# Mutating a minibinder against ribonuclease VapC

One arginine on the bacterial ribonuclease VapC lies where two kinds of surface meet, with a hydrophobic patch on one side and charged residues on the other. The starting design, a 63-residue minibinder, touches it with both of its helices.

Target sequence: MAVKHCLDSNVLVYAFSKAPRDAAKARVAREWIAREDWGVTVQVLQEFYVNAVRTPHELGHDDALAMIEEIAGSRPVGVIDLPLMRHALQLKNRYRIAYWDAAVIAGARRLGASVLVSEDLAHGQDYGGVRVLNPFSPA

Starting binder: MSRRERRRELIRLMARIFAPAIKGLLKRLKEAEGDPEEAKEIIKELEADIEQFKRIYEKLAKQ

That arginine is the target's Arg30. The binder's first helix lies across it and over target Phe16, Ile33, Met67 and Glu70, while the second makes polar contacts with target Arg27, Arg30 and Glu31. All structures and binding effects here are computed, and none is measured. Each step mutates the current lead, meaning the best design so far, and is compared with it.

Step 1. L13S makes predicted binding much weaker. Leu13, on the binder's first helix, nestles among target Ile33, Trp38, Met67, Glu70 and Ile71. With serine, the binder has no reliable placement, probably because a small polar side chain leaves this largely hydrophobic pocket unfilled.

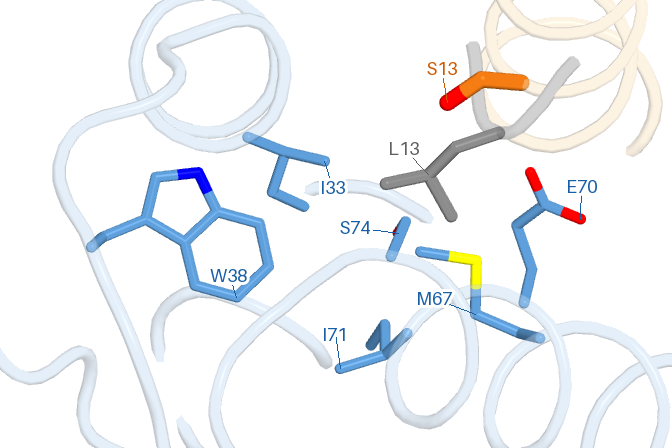
L13S, with the old side chain in gray, the new one in orange, and target residues including Ile33, Trp38 and Met67 in blue. Only one of the repeated predictions is pictured each time, with dashes for its possible hydrogen bonds; the text counts only contacts that most of the models share.

Step 2. R6F + L13V + E45D has a strongly negative predicted effect. Binder Arg6 and Glu45 only graze the target beforehand, whereas Leu13 fills the pocket, and the variant cannot be placed with confidence. Valine's shorter reach is a plausible cause, but the mutations are not tested separately.

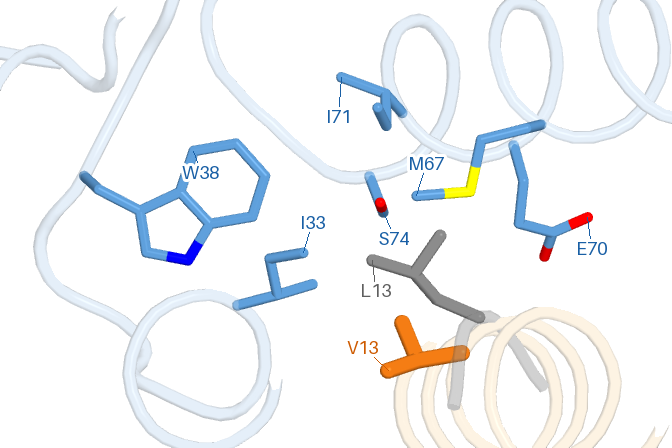
L13V, with the variant laid onto the earlier pose, near target Ile33, Met67 and Ile71.

Step 3. With R28I, predicted binding is weaker. Arg28, late in the binder's first helix, rests against target Pro20, while isoleucine finds no lasting partner. Length may be what reaches this outlying loop. A new salt bridge from binder Glu45 to target Arg27 does not make up the difference.

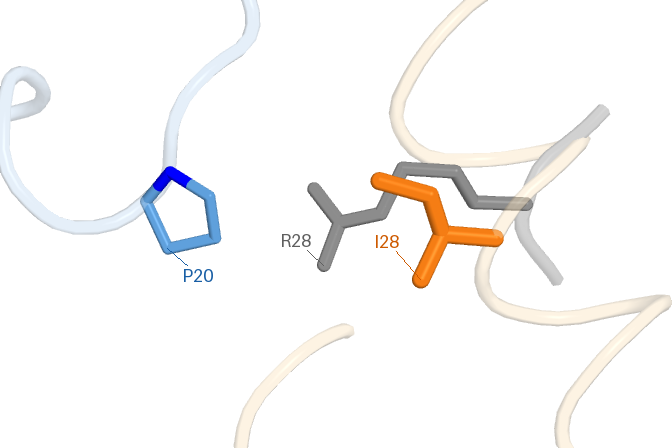
R28I beside target Pro20.

Step 4. M14N weakens predicted binding. The binder's first-helix Met14 lies against target Arg30, Ile33 and Ala34; asparagine keeps only Ala34, and binder Leu13 loses touch with target Ile71. A short polar amide seems a poor substitute for a flexible nonpolar chain on this surface.

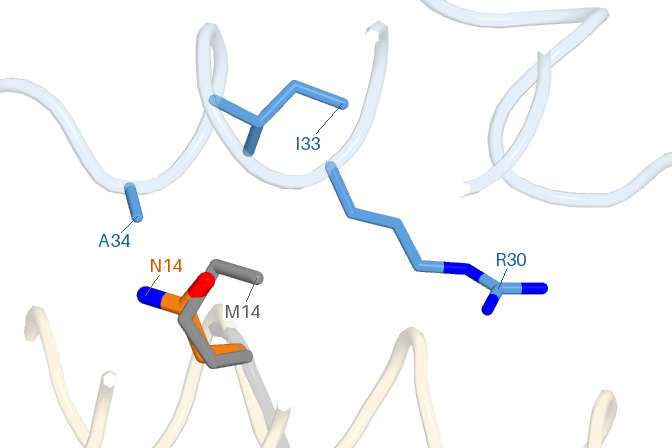
M14N with target Arg30, Ile33 and Ala34.

Step 5. For D49H, the predicted effect is strongly negative. Asp49, on the binder's second helix, forms salt bridges with target Arg27 and Arg30, and the histidine variant yields no trustworthy pose. Histidine is bulkier and mostly neutral, so it presumably cannot hold these arginines as a carboxylate does.

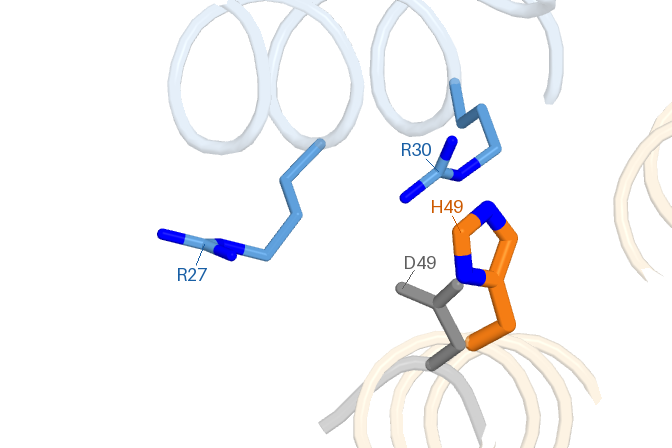
D49H with target Arg27 and Arg30.

Step 6. F18I makes predicted binding stronger, and this variant becomes the current lead. Both side chains contact target Arg30 from the first helix. Elsewhere, binder Arg7 gains target Glu36 and binder Leu10 gains target Ser74 and Arg75, while binder Arg12 loses its salt bridge to target Glu70. The smaller side chain may let the helix settle differently, though the local contact does not explain the gain.

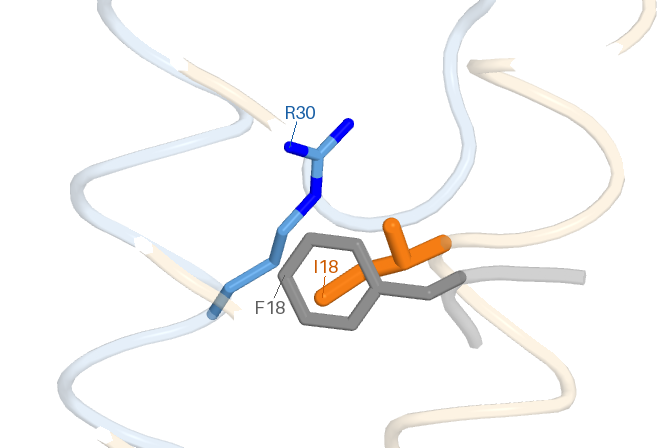
F18I beside target Arg30.

Step 7. After R55L, predicted binding is much weaker. Arg55, on the binder's second helix, pairs with target Glu31, but leucine has no charge to offer and makes no stable contact. The salt bridge between binder Glu45 and target Arg27 also goes, suggesting that charge pairing helps hold this whole helix in place.

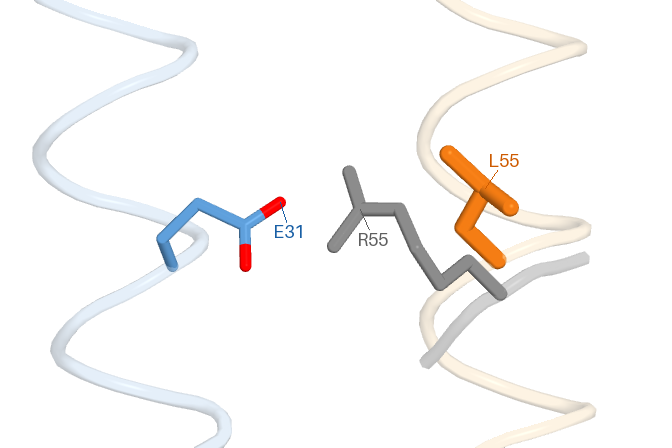
R55L beside target Glu31.

Step 8. L13F has a large negative predicted effect. Phenylalanine touches target Ile33, Met67, Glu70 and Ile71 just as leucine does, but binder Arg6 and Glu9 lose contact with target Ser74 and Gly73, respectively. Hydrophobicity alone appears insufficient: the pocket seems matched to leucine's size and shape, and a rigid ring may disturb the helix around it.

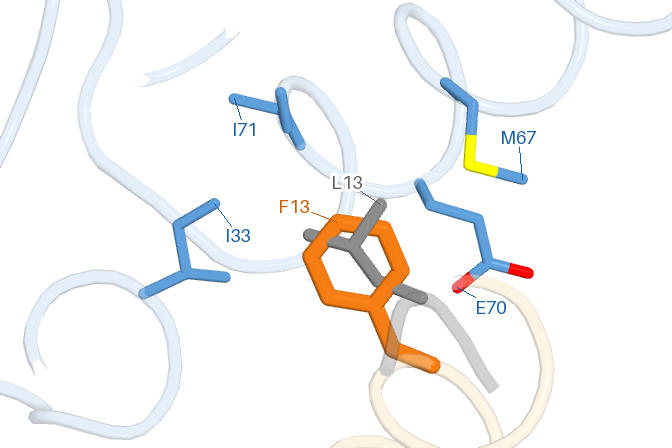
L13F among target Ile33, Met67, Glu70 and Ile71.

Step 9. I17V gives weaker predicted binding. Ile17, in the middle of the binder's first helix, meets target Ala15, Arg30, Ile33 and Met67. Valine, one carbon smaller, gives up Ile33 and picks up target Phe16, while binder Glu9 approaches the like-charged target Glu70. In this pose, isoleucine's extra reach may give the snugger fit.

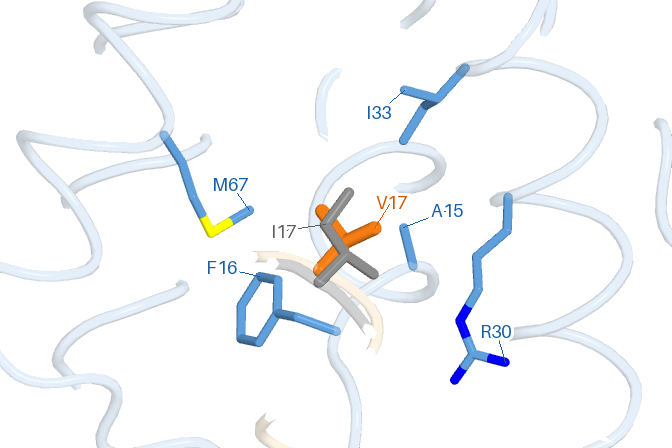
I17V with target Ala15, Phe16, Arg30, Ile33 and Met67.

Step 10. R3Y + R12E + L60A leaves predicted binding much weaker. On the binder's first helix, Tyr3 loses the arginine's faint contact with target Glu36, and Glu12 puts a negative charge beside target Glu70. On the second, Ala60 no longer reaches target Glu36 as leucine does. Repulsion and lost packing could both contribute, and their shares cannot be separated.

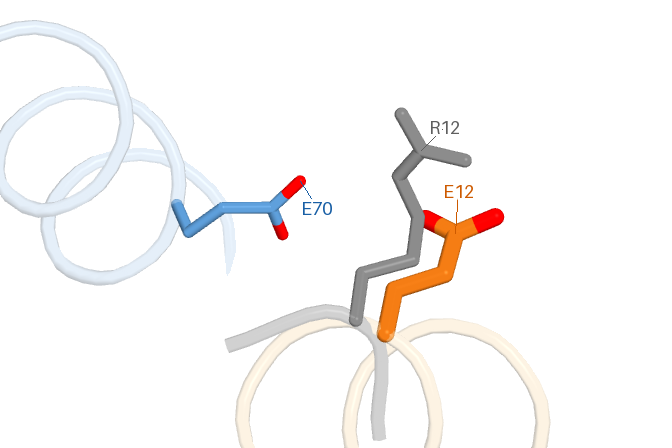
R12E beside target Glu70.

Step 11. With I17T, predicted binding is essentially unchanged, and the current lead keeps isoleucine. The pose shifts: the more polar threonine leaves isoleucine's partners for target Phe16 and Lys18, binder Arg6 forms a salt bridge with target Glu70, and binder Arg7 hydrogen-bonds to the backbone of target Ala34. These contacts may offset the lost packing, so the tie does not show that threonine suits the original site.

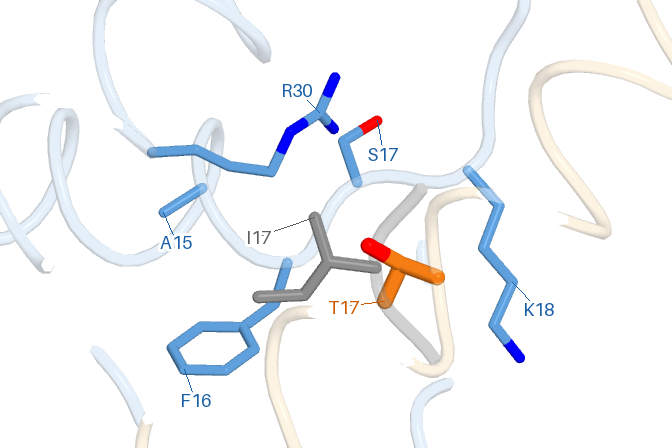
I17T, with the old binder laid onto the new pose, near target Phe16, Lys18 and Arg30.

Step 12. The predicted effect of L13Y is strongly negative. Leucine's packing against target Ile33, Met67, Glu70 and Ile71 gives way to a complex with no dependable pose. Tyrosine brings both bulk and a polar hydroxyl. Since smaller and larger replacements fare badly alike, the pocket probably selects for a medium-sized aliphatic shape.

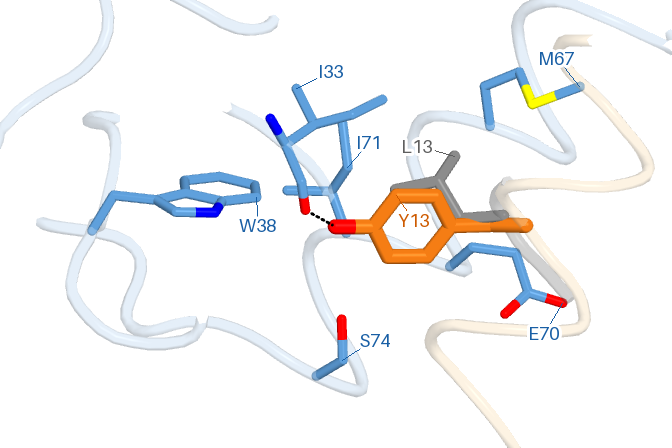
L13Y among target Ile33, Trp38, Met67 and Ile71.

Step 13. R16I sharply weakens predicted binding. Arg16, on the binder's first helix, lies along target Ala66, Met67 and Glu70 and forms a salt bridge with that glutamate. Isoleucine keeps the same neighbours but loses the bridge, so the charge is probably what matters. Binder Arg12 now pairs with target Glu70 without rescuing the result, and binder Arg7 loses its bridge to target Glu36.

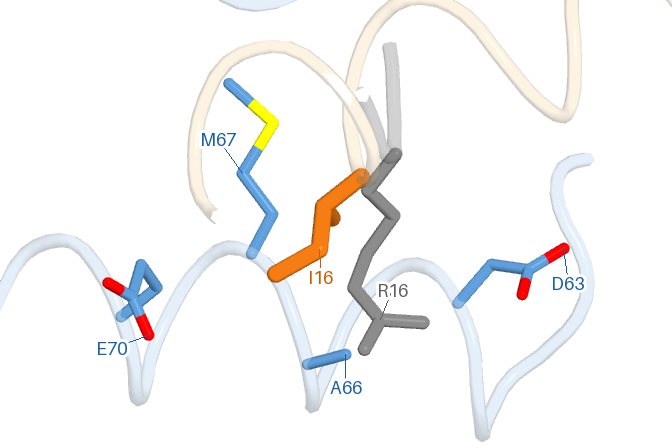
R16I with target Asp63, Ala66, Met67 and Glu70.

Step 14. A21P makes predicted binding much stronger and joins F18I in the current lead. Binder Ala21 only brushes target Arg30, whereas proline sits against target Phe16. Binder Leu10 trades target Arg75 for Ile33 and Ala34, and binder Ile18 leaves target Arg30. Proline often disrupts helices, but its ring packs well on aromatic side chains, and here it may also bend the first helix favorably.

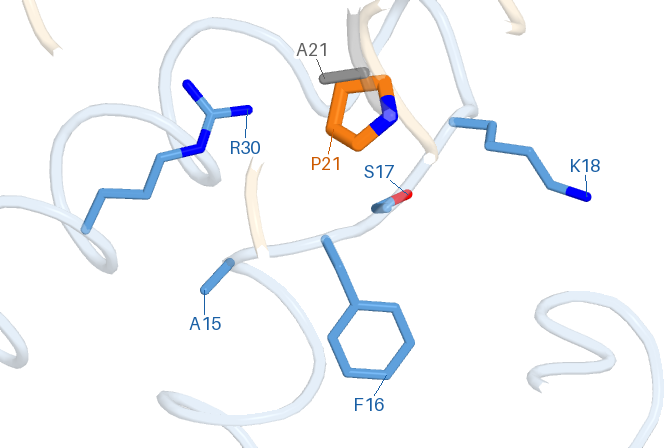
A21P near target Phe16, Lys18 and Arg30.

Step 15. L10Q has a negative predicted effect. The binder's first-helix Leu10 contacts target Ile33, Ala34 and Ser74; glutamine instead hydrogen-bonds to the backbone of target Ile33, Ala34 and Arg35. Nearby, binder Arg7 and Glu9 lose packing contacts. The new bonds may not repay the lost hydrophobic contact and the cost of taking an amide out of water.

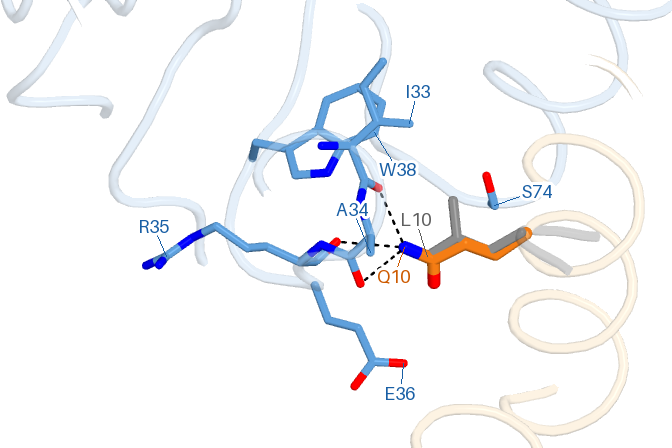
L10Q with target Ile33, Ala34, Arg35 and Ser74.

Step 16. P20Q + G24A + P36E has a positive predicted effect, and all three mutations enter the current lead. On the binder's first helix, Pro20 touches target Phe16 and Lys18; Gln20 keeps Phe16 and reaches target Leu59, while Ala24 takes up Lys18 where glycine has no steady partner. Binder position 36, on the second helix, has no lasting target contact either way. Added packing and better helix-forming residues could both help, but no single mutation can be credited.

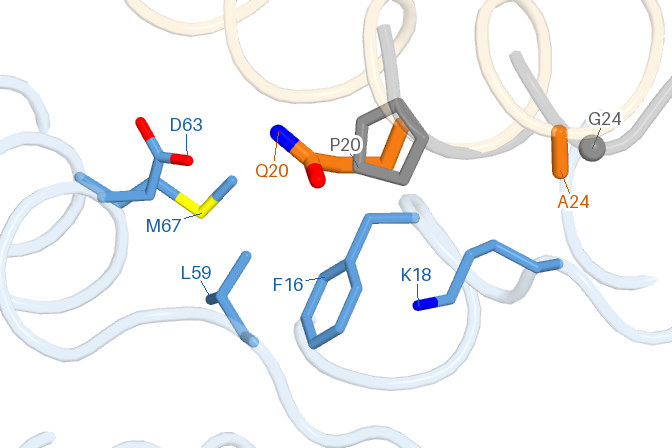
P20Q + G24A with target Phe16, Lys18 and Leu59.

Step 17. R6Q leaves predicted binding about the same and is not carried forward. Near the start of the binder's first helix, arginine and glutamine both rest on target Ser74, which suggests that this contact does not need a positive charge.

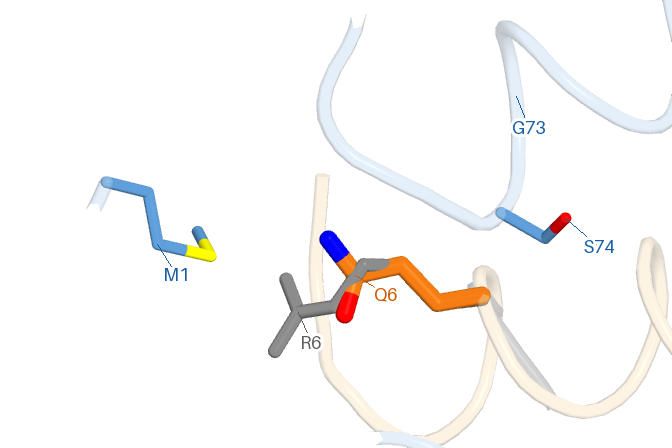
R6Q near target Met1, Gly73 and Ser74.

The best design overall is the lead from step 16, carrying F18I + P20Q + A21P + G24A + P36E. Its predicted binding is much stronger than that of the starting design, and its interface is modelled with confidence.

Final binder: MSRRERRRELIRLMARIIAQPIKALLKRLKEAEGDEEEAKEIIKELEADIEQFKRIYEKLAKQ

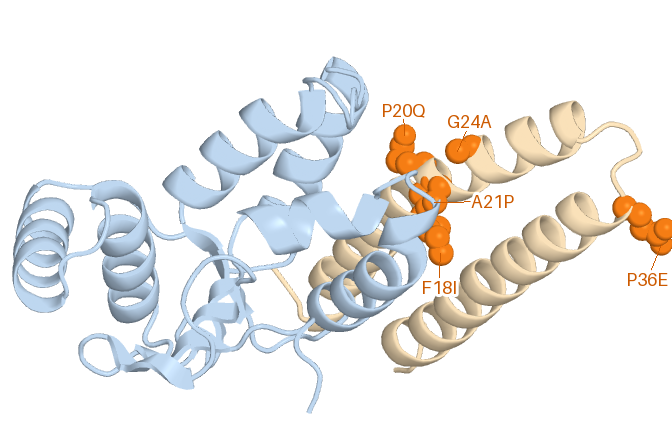
The whole final complex, with the target in pale blue, the binder in pale orange, and side chains that differ from the start as orange spheres.

The predictions favor a binder with a closely fitted hydrophobic centre over target Ile33, Met67 and Ile71. On the binder, that means leucine at position 13, supported by Leu10, Met14 and Ile17, with isoleucine preferred over phenylalanine at 18. Proline at binder position 21, against target Phe16, gives the largest predicted gain, while binder Gln20, Ala24 and Glu36 are supported only as a group.

Around that centre, the predictions favor complementary charges: binder Asp49 for target Arg27 and Arg30, binder Arg55 for target Glu31, and binder Arg16 for target Asp63 and Glu70. Arginine is also preferred over isoleucine at binder position 28, although its contact is absent from the final model. The changes to avoid on the binder are small or aromatic residues at 13, polar amides at 10 and 14, loss of charge at 16, 49 or 55, and possibly an acidic residue at 12, facing target Glu70.